An aspartate, set in a strand among largely hydrophobic neighbors, was the most distinctive residue of the site examined here. The target was a barstar (barnase inhibitor) domain-containing protein from Bacteroidota, possibly represented by a single domain, and the binder was a 112-residue nanobody.

Target sequence: MWSDSLYYLNIFHDEELSVHHNTTELIDFLKTIPELKQTGNFTFSNSSQFSIAIDLILLYTRHLNSWNDNDTDQSKTNLIAIVCTKDNLENFERLKRIFIKIAAFVNWKLEDEHTDDGIENYIIWSPG

Starting nanobody: EVQLVESGGGLVQAGGSLRLSCVASGISSLGATVAWYRQPPGNERDWVATIFRDLTIYADSVKGRFTVSRDNAKNTLYLQMNSLEPEDTATYYCWDLAHQIWGQGTLVTVSS

All structures and outcomes were computed, not measured, with the effect of each change judged from the modelled interface. Residues were numbered sequentially along each chain, not by an antibody scheme. Each step altered the template, the best nanobody so far, and was compared with it. The starting design had no reliable binding pose.

The first step, L55F in CDR2, gave a predicted loss. Neither the leucine nor the larger aromatic residue produced a dependable complex, so no contact could account for the difference.

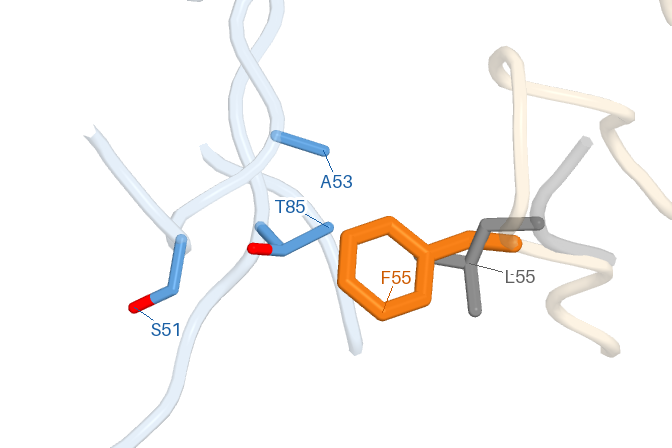
L55F near target S51, A53 and T85, with the old binder laid onto the new pose, the old side chain gray, the new one orange and target residues blue. Dashes in these pictures mark polar contacts in a single prediction; a bond that most other predictions lack is treated as absent in the text.

A32F, in CDR1, was computed to be unfavorable. It put a bulky ring in place of a methyl group, but the placement of the binder stayed uncertain and the cause was unresolved.

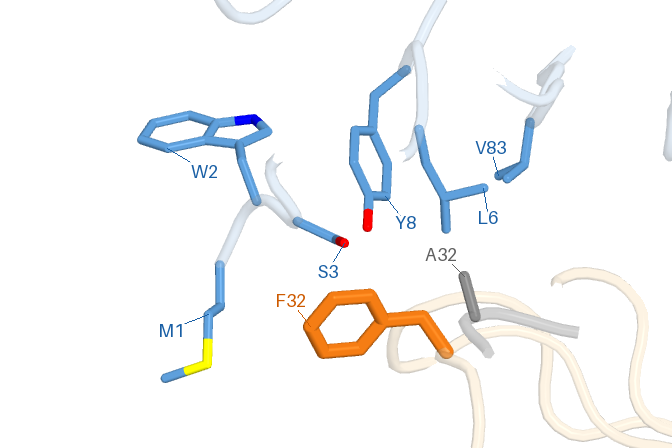
A32F with target W2, L6, Y8 and V83.

At the same position, A32S scored about level with the template. Adding a small hydroxyl group did not settle the pose, and alanine was retained.

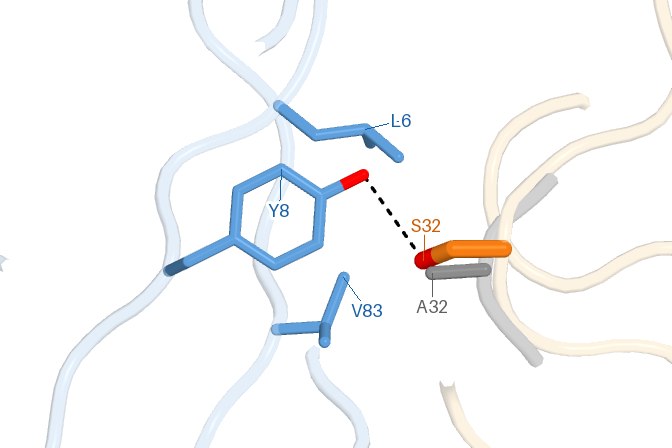
A32S with target L6, Y8 and V83.

Predicted affinity fell with F52K in CDR2. A flexible, charged chain replaced an aromatic ring, although neither version docked clearly enough to show what this cost.

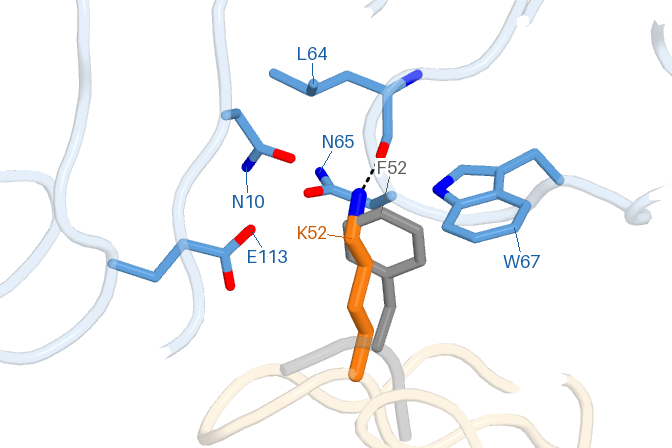
F52K near target N10, W67 and E113, with the old binder laid onto the new pose.

A32P produced a large predicted gain and became the template. A well-defined pose emerged, with the proline resting against target W2, L6 and Y8. Proline offers a compact nonpolar surface and restricts the backbone, so it may have both fitted this hydrophobic patch and steadied CDR1, a combination that alanine, serine and phenylalanine could not supply.

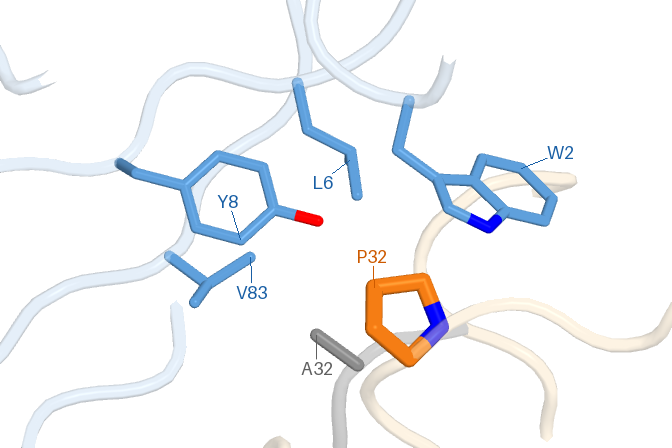
A32P with target W2, L6, Y8 and V83.

The adjacent change T33S scored above the template and was carried forward. Threonine had only pressed against target D55, the strand aspartate, whereas serine formed a hydrogen bond with it. Removing the methyl group may have let the hydroxyl turn toward the carboxylate. Binder T56 also gained side-chain and backbone hydrogen bonds to target D69, while binder P32, A98 and H99 lost contact with target W2.

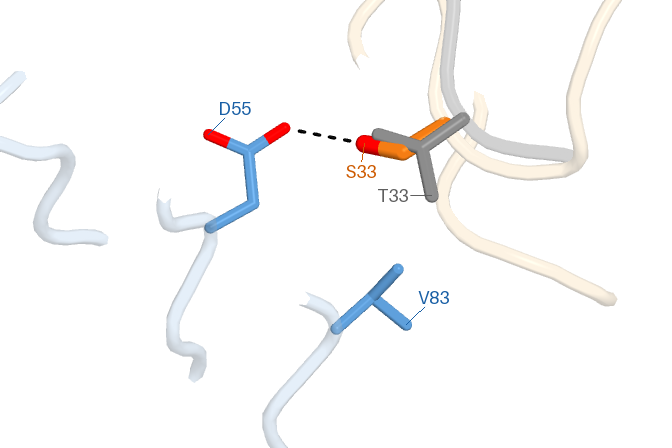
T33S with target D55 and V83.

Pairing S33A with A98D in CDR3 was computed to be strongly unfavorable, and the pose was no longer reliable. Alanine could not keep the hydrogen bond to target D55, and aspartate put a charge where binder A98 had touched target L6. Either change could have been responsible.

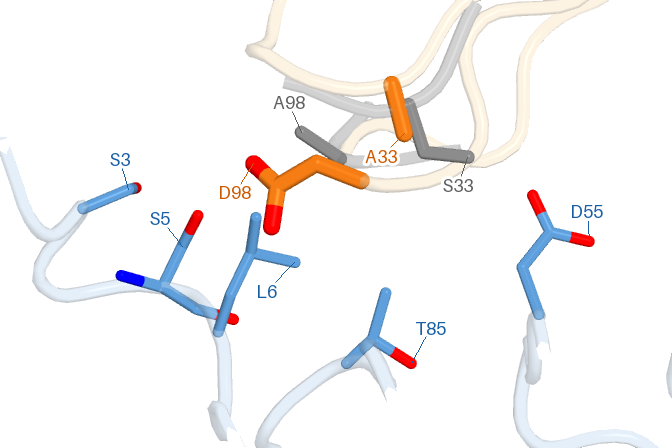
S33A and A98D near target S5, L6, D55 and T85, with the variant laid onto the earlier design's pose.

With Q100R in CDR3, predicted affinity fell sharply. Glutamine had lain against target A53 and T85. Arginine kept T85 and made a hydrogen bond to the backbone of target S51, but left A53. The longer, charged side chain may have fitted poorly here, though these contacts did not explain the size of the effect.

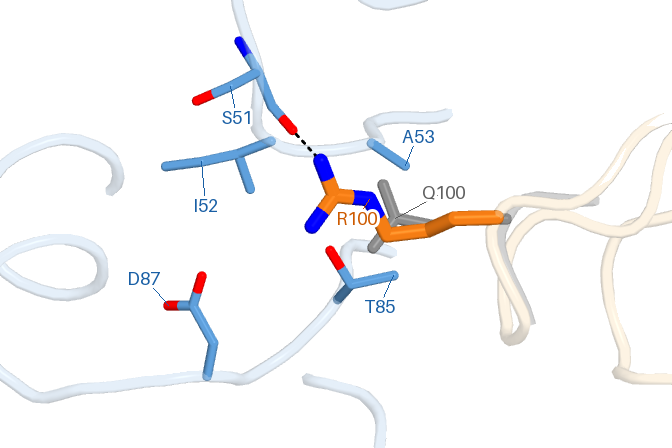
Q100R with target S51, A53 and T85.

P32Y scored far below the template. The proline's fit against target L6 and Y8 gave way to an uncertain pose. Together with the earlier phenylalanine result, this suggested that aromatic bulk was no substitute for a small, rigid ring.

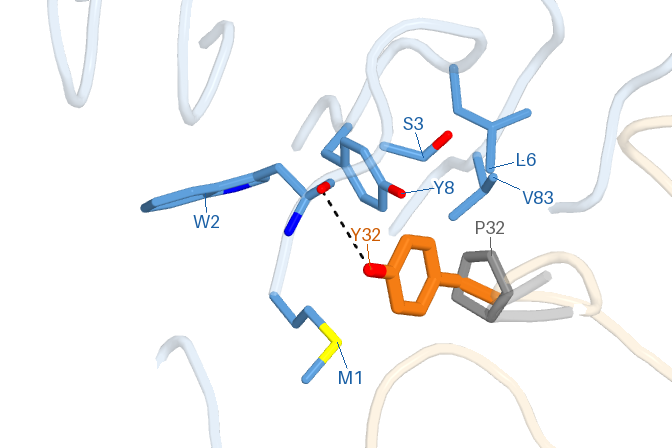
P32Y with target W2, L6, Y8 and V83.

F52Y and L97F together brought a predicted loss. Binder F52 had covered target D55, I57, W67, A81, I82 and V83, of which tyrosine retained only I57, A81 and V83. In CDR3, F97 kept the leucine's contacts with target A53, I54, D55 and C84 and added V83. The pose shifted: framework W47 moved from target T39 to N41 and T43, and binder R53 parted from target W67 and V83. The enlarged side chains may have displaced the binder, but their effects were not separated.

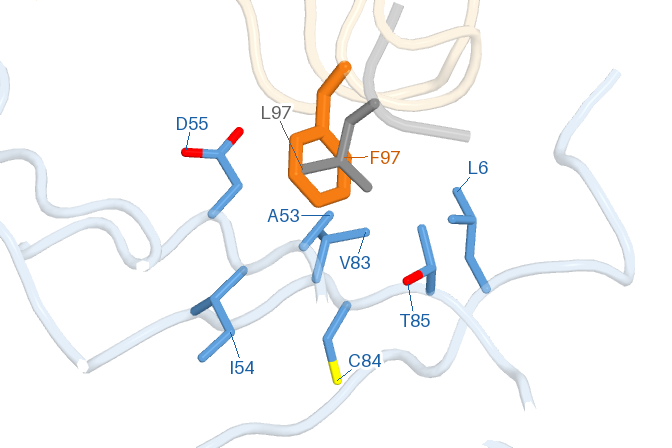
L97F with target A53, I54, D55, V83 and C84.

A large predicted loss followed S33H combined with I57V in CDR2. Histidine leaned on target L6 and V83 instead of hydrogen-bonding to D55, and the shorter valine only grazed target T43 and I57, where isoleucine had made firm contact. Binder P32 also lost target Y8, and binder T56 lost its bonds to target D69. New contacts from binder F52 to target L56 and from binder Q100 to the target A53 backbone evidently did not compensate. Neither change could be blamed alone.

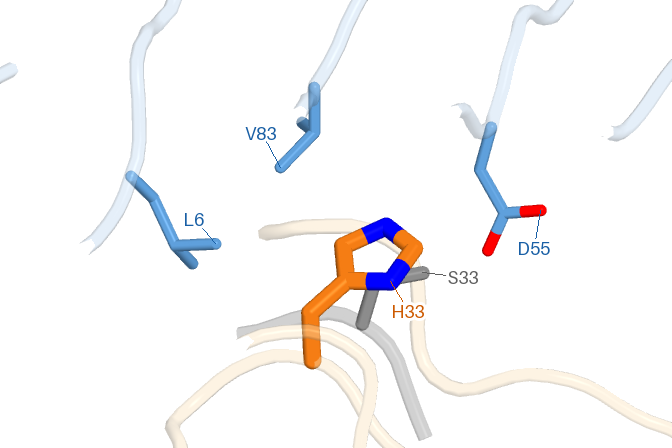
S33H with target L6, D55 and V83.

L55D was computed to be highly unfavorable. Leucine had sat against target I57 and N68, and with aspartate the model no longer placed the binder convincingly. A carboxylate would be costly to bury beside an isoleucine and might also have been repelled by target D69.

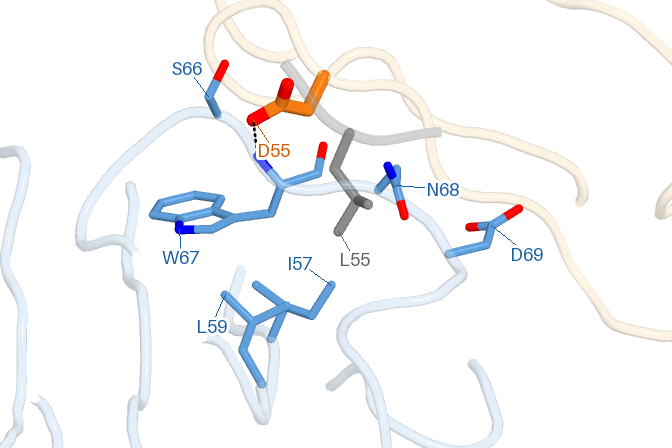
L55D with target I57, W67, N68 and D69.

A98F scored below the template. The ring kept the alanine's contact with target L6 and extended to A53, D55, V83 and C84. However, binder L97 lost target C84, binder Q100 lost target A53, and binder P32 lost target Y8. Despite further new contacts from binder S33 and F52, the phenylalanine appeared to gain surface at its neighbors' expense.

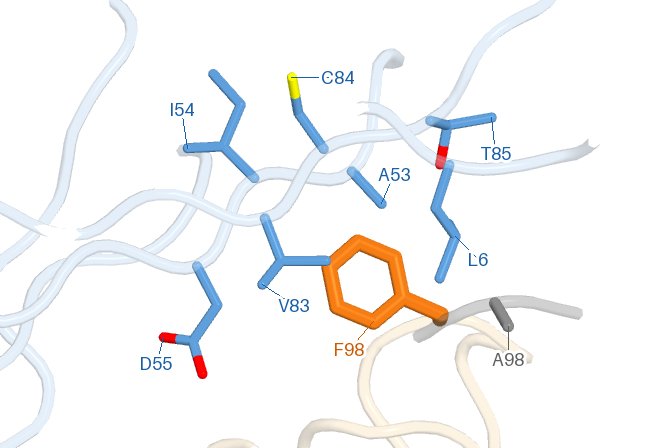
A98F with target L6, A53, D55, V83 and C84.

Predicted affinity dropped steeply with F52I. Of the broad patch under the phenylalanine, isoleucine reached only target I57 and V83. Binder R53 lost target V83 and binder T56 lost its bonds to target D69, while binder P32 and L97 picked up target S3 and T85, respectively. Hydrophobicity alone seemed insufficient, since a branched chain could not reproduce the reach of the flat ring.

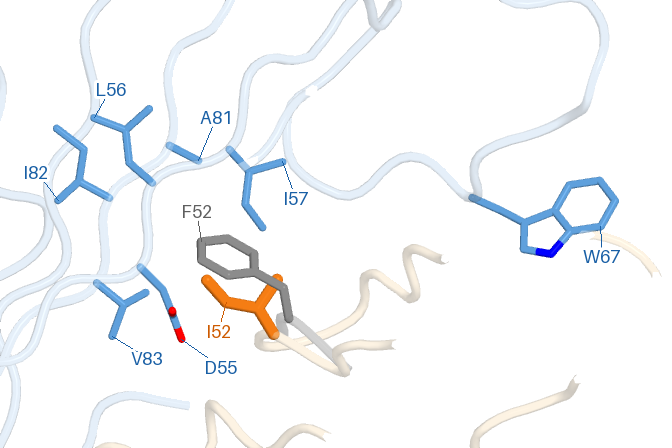
F52I with target D55, I57, W67, A81 and V83.

R53K, in CDR2, resulted in a predicted loss. Like arginine, lysine lay along target Y8, W67 and V83 and formed a salt bridge with E113. The only contact lost was the backbone hydrogen bond from binder T56 to target D69. Arginine's planar guanidinium group may have suited the aromatic neighbors better, but the contacts gave no clear explanation.

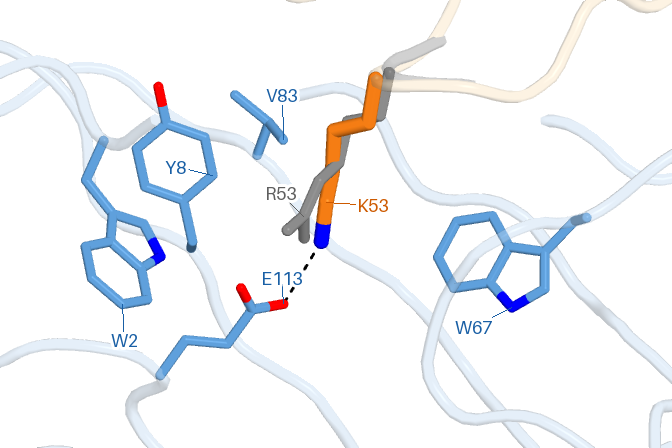
R53K with target Y8, W67, V83 and E113.

L55V with L97K scored well below the template, by a large margin, and left no trustworthy pose. Valine shortened the side chain that had met target I57 and N68, while lysine brought a charge to the strand surface formed by target A53, I54, D55 and C84. Any attraction to D55 was apparently insufficient, although the two changes were not tested individually.

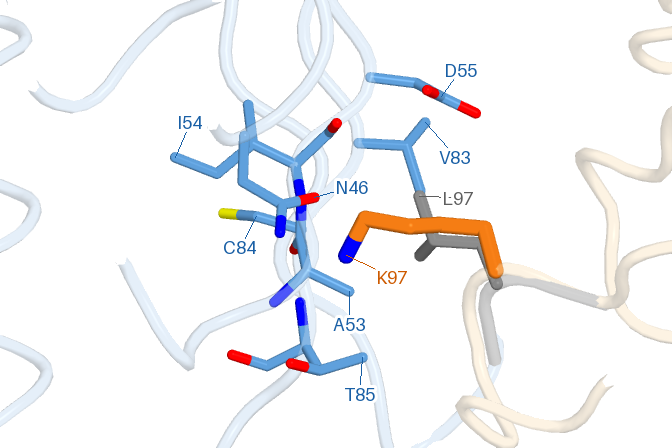
L97K near target A53, I54, D55 and C84, with the variant laid onto the earlier design's pose.

Combining S28T in CDR1 with D54G in CDR2 gave a predicted gain, and both were kept. Binder position 28 made no lasting contact as either residue. Binder D54 had only brushed target N65, S66 and W67, and glycine had no consistent partner. Glycine may have eased the CDR2 turn or removed an unhelpful charge, but neither change was isolated and the contacts did not explain the gain. The backbone bond from binder T56 to target D69 was lost here too, suggesting that it was dispensable.

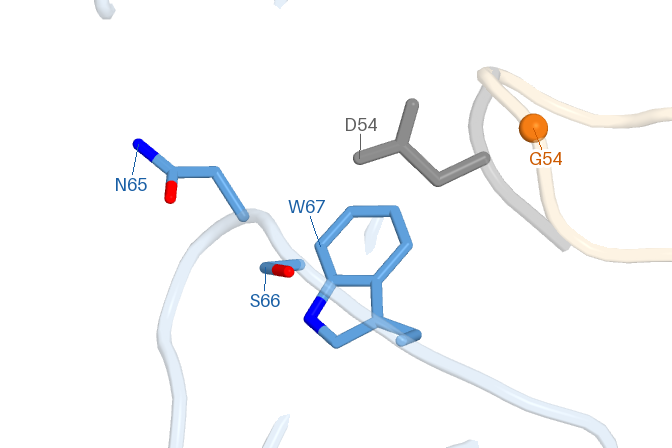
D54G with target N65, S66 and W67.

This variant, carrying S28T, A32P, T33S and D54G, was the best overall. It scored far above the starting design and had a confidently predicted interface.

Final nanobody: EVQLVESGGGLVQAGGSLRLSCVASGITSLGPSVAWYRQPPGNERDWVATIFRGLTIYADSVKGRFTVSRDNAKNTLYLQMNSLEPEDTATYYCWDLAHQIWGQGTLVTVSS

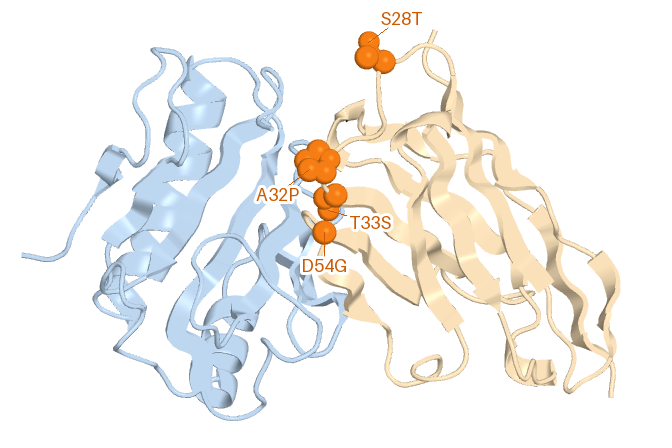
The final complex, with the target pale blue, the binder pale orange and side chains that differ from the start shown as orange spheres.

Overall, the predictions favored a binder that covered the target's hydrophobic strand face while pairing with its acidic residues. In CDR1, they favored a compact, rigid proline at 32 against target L6 and Y8, and a small hydroxyl at 33 for target D55. In CDR2, they favored phenylalanine at 52 across the patch around target I57, A81 and V83, arginine at 53 beside target Y8, W67 and E113, and leucine at 55 against target I57, W67 and N68. In CDR3, the preferred model had leucine at 97 over target A53, I54, D55 and C84, a small residue at 98 by target L6, and glutamine at 100 on target A53 and T85. Binder I57 added nonpolar contact with target T43 and I57, and framework W47 with target T39 and G40, while binder T56 and D60 hydrogen-bonded to target D69 and N41, respectively.

The predictions disfavored aromatic bulk at binder positions 32, 55 and 98, loss of the ring at 52, lysine at 53, aspartate at 55 and arginine at 100. Charges at 97 and 98 and replacements for serine at 33 also fared poorly, though only in paired changes. Side chains that fitted without displacing their neighbors were generally favored over those that simply touched more of the target.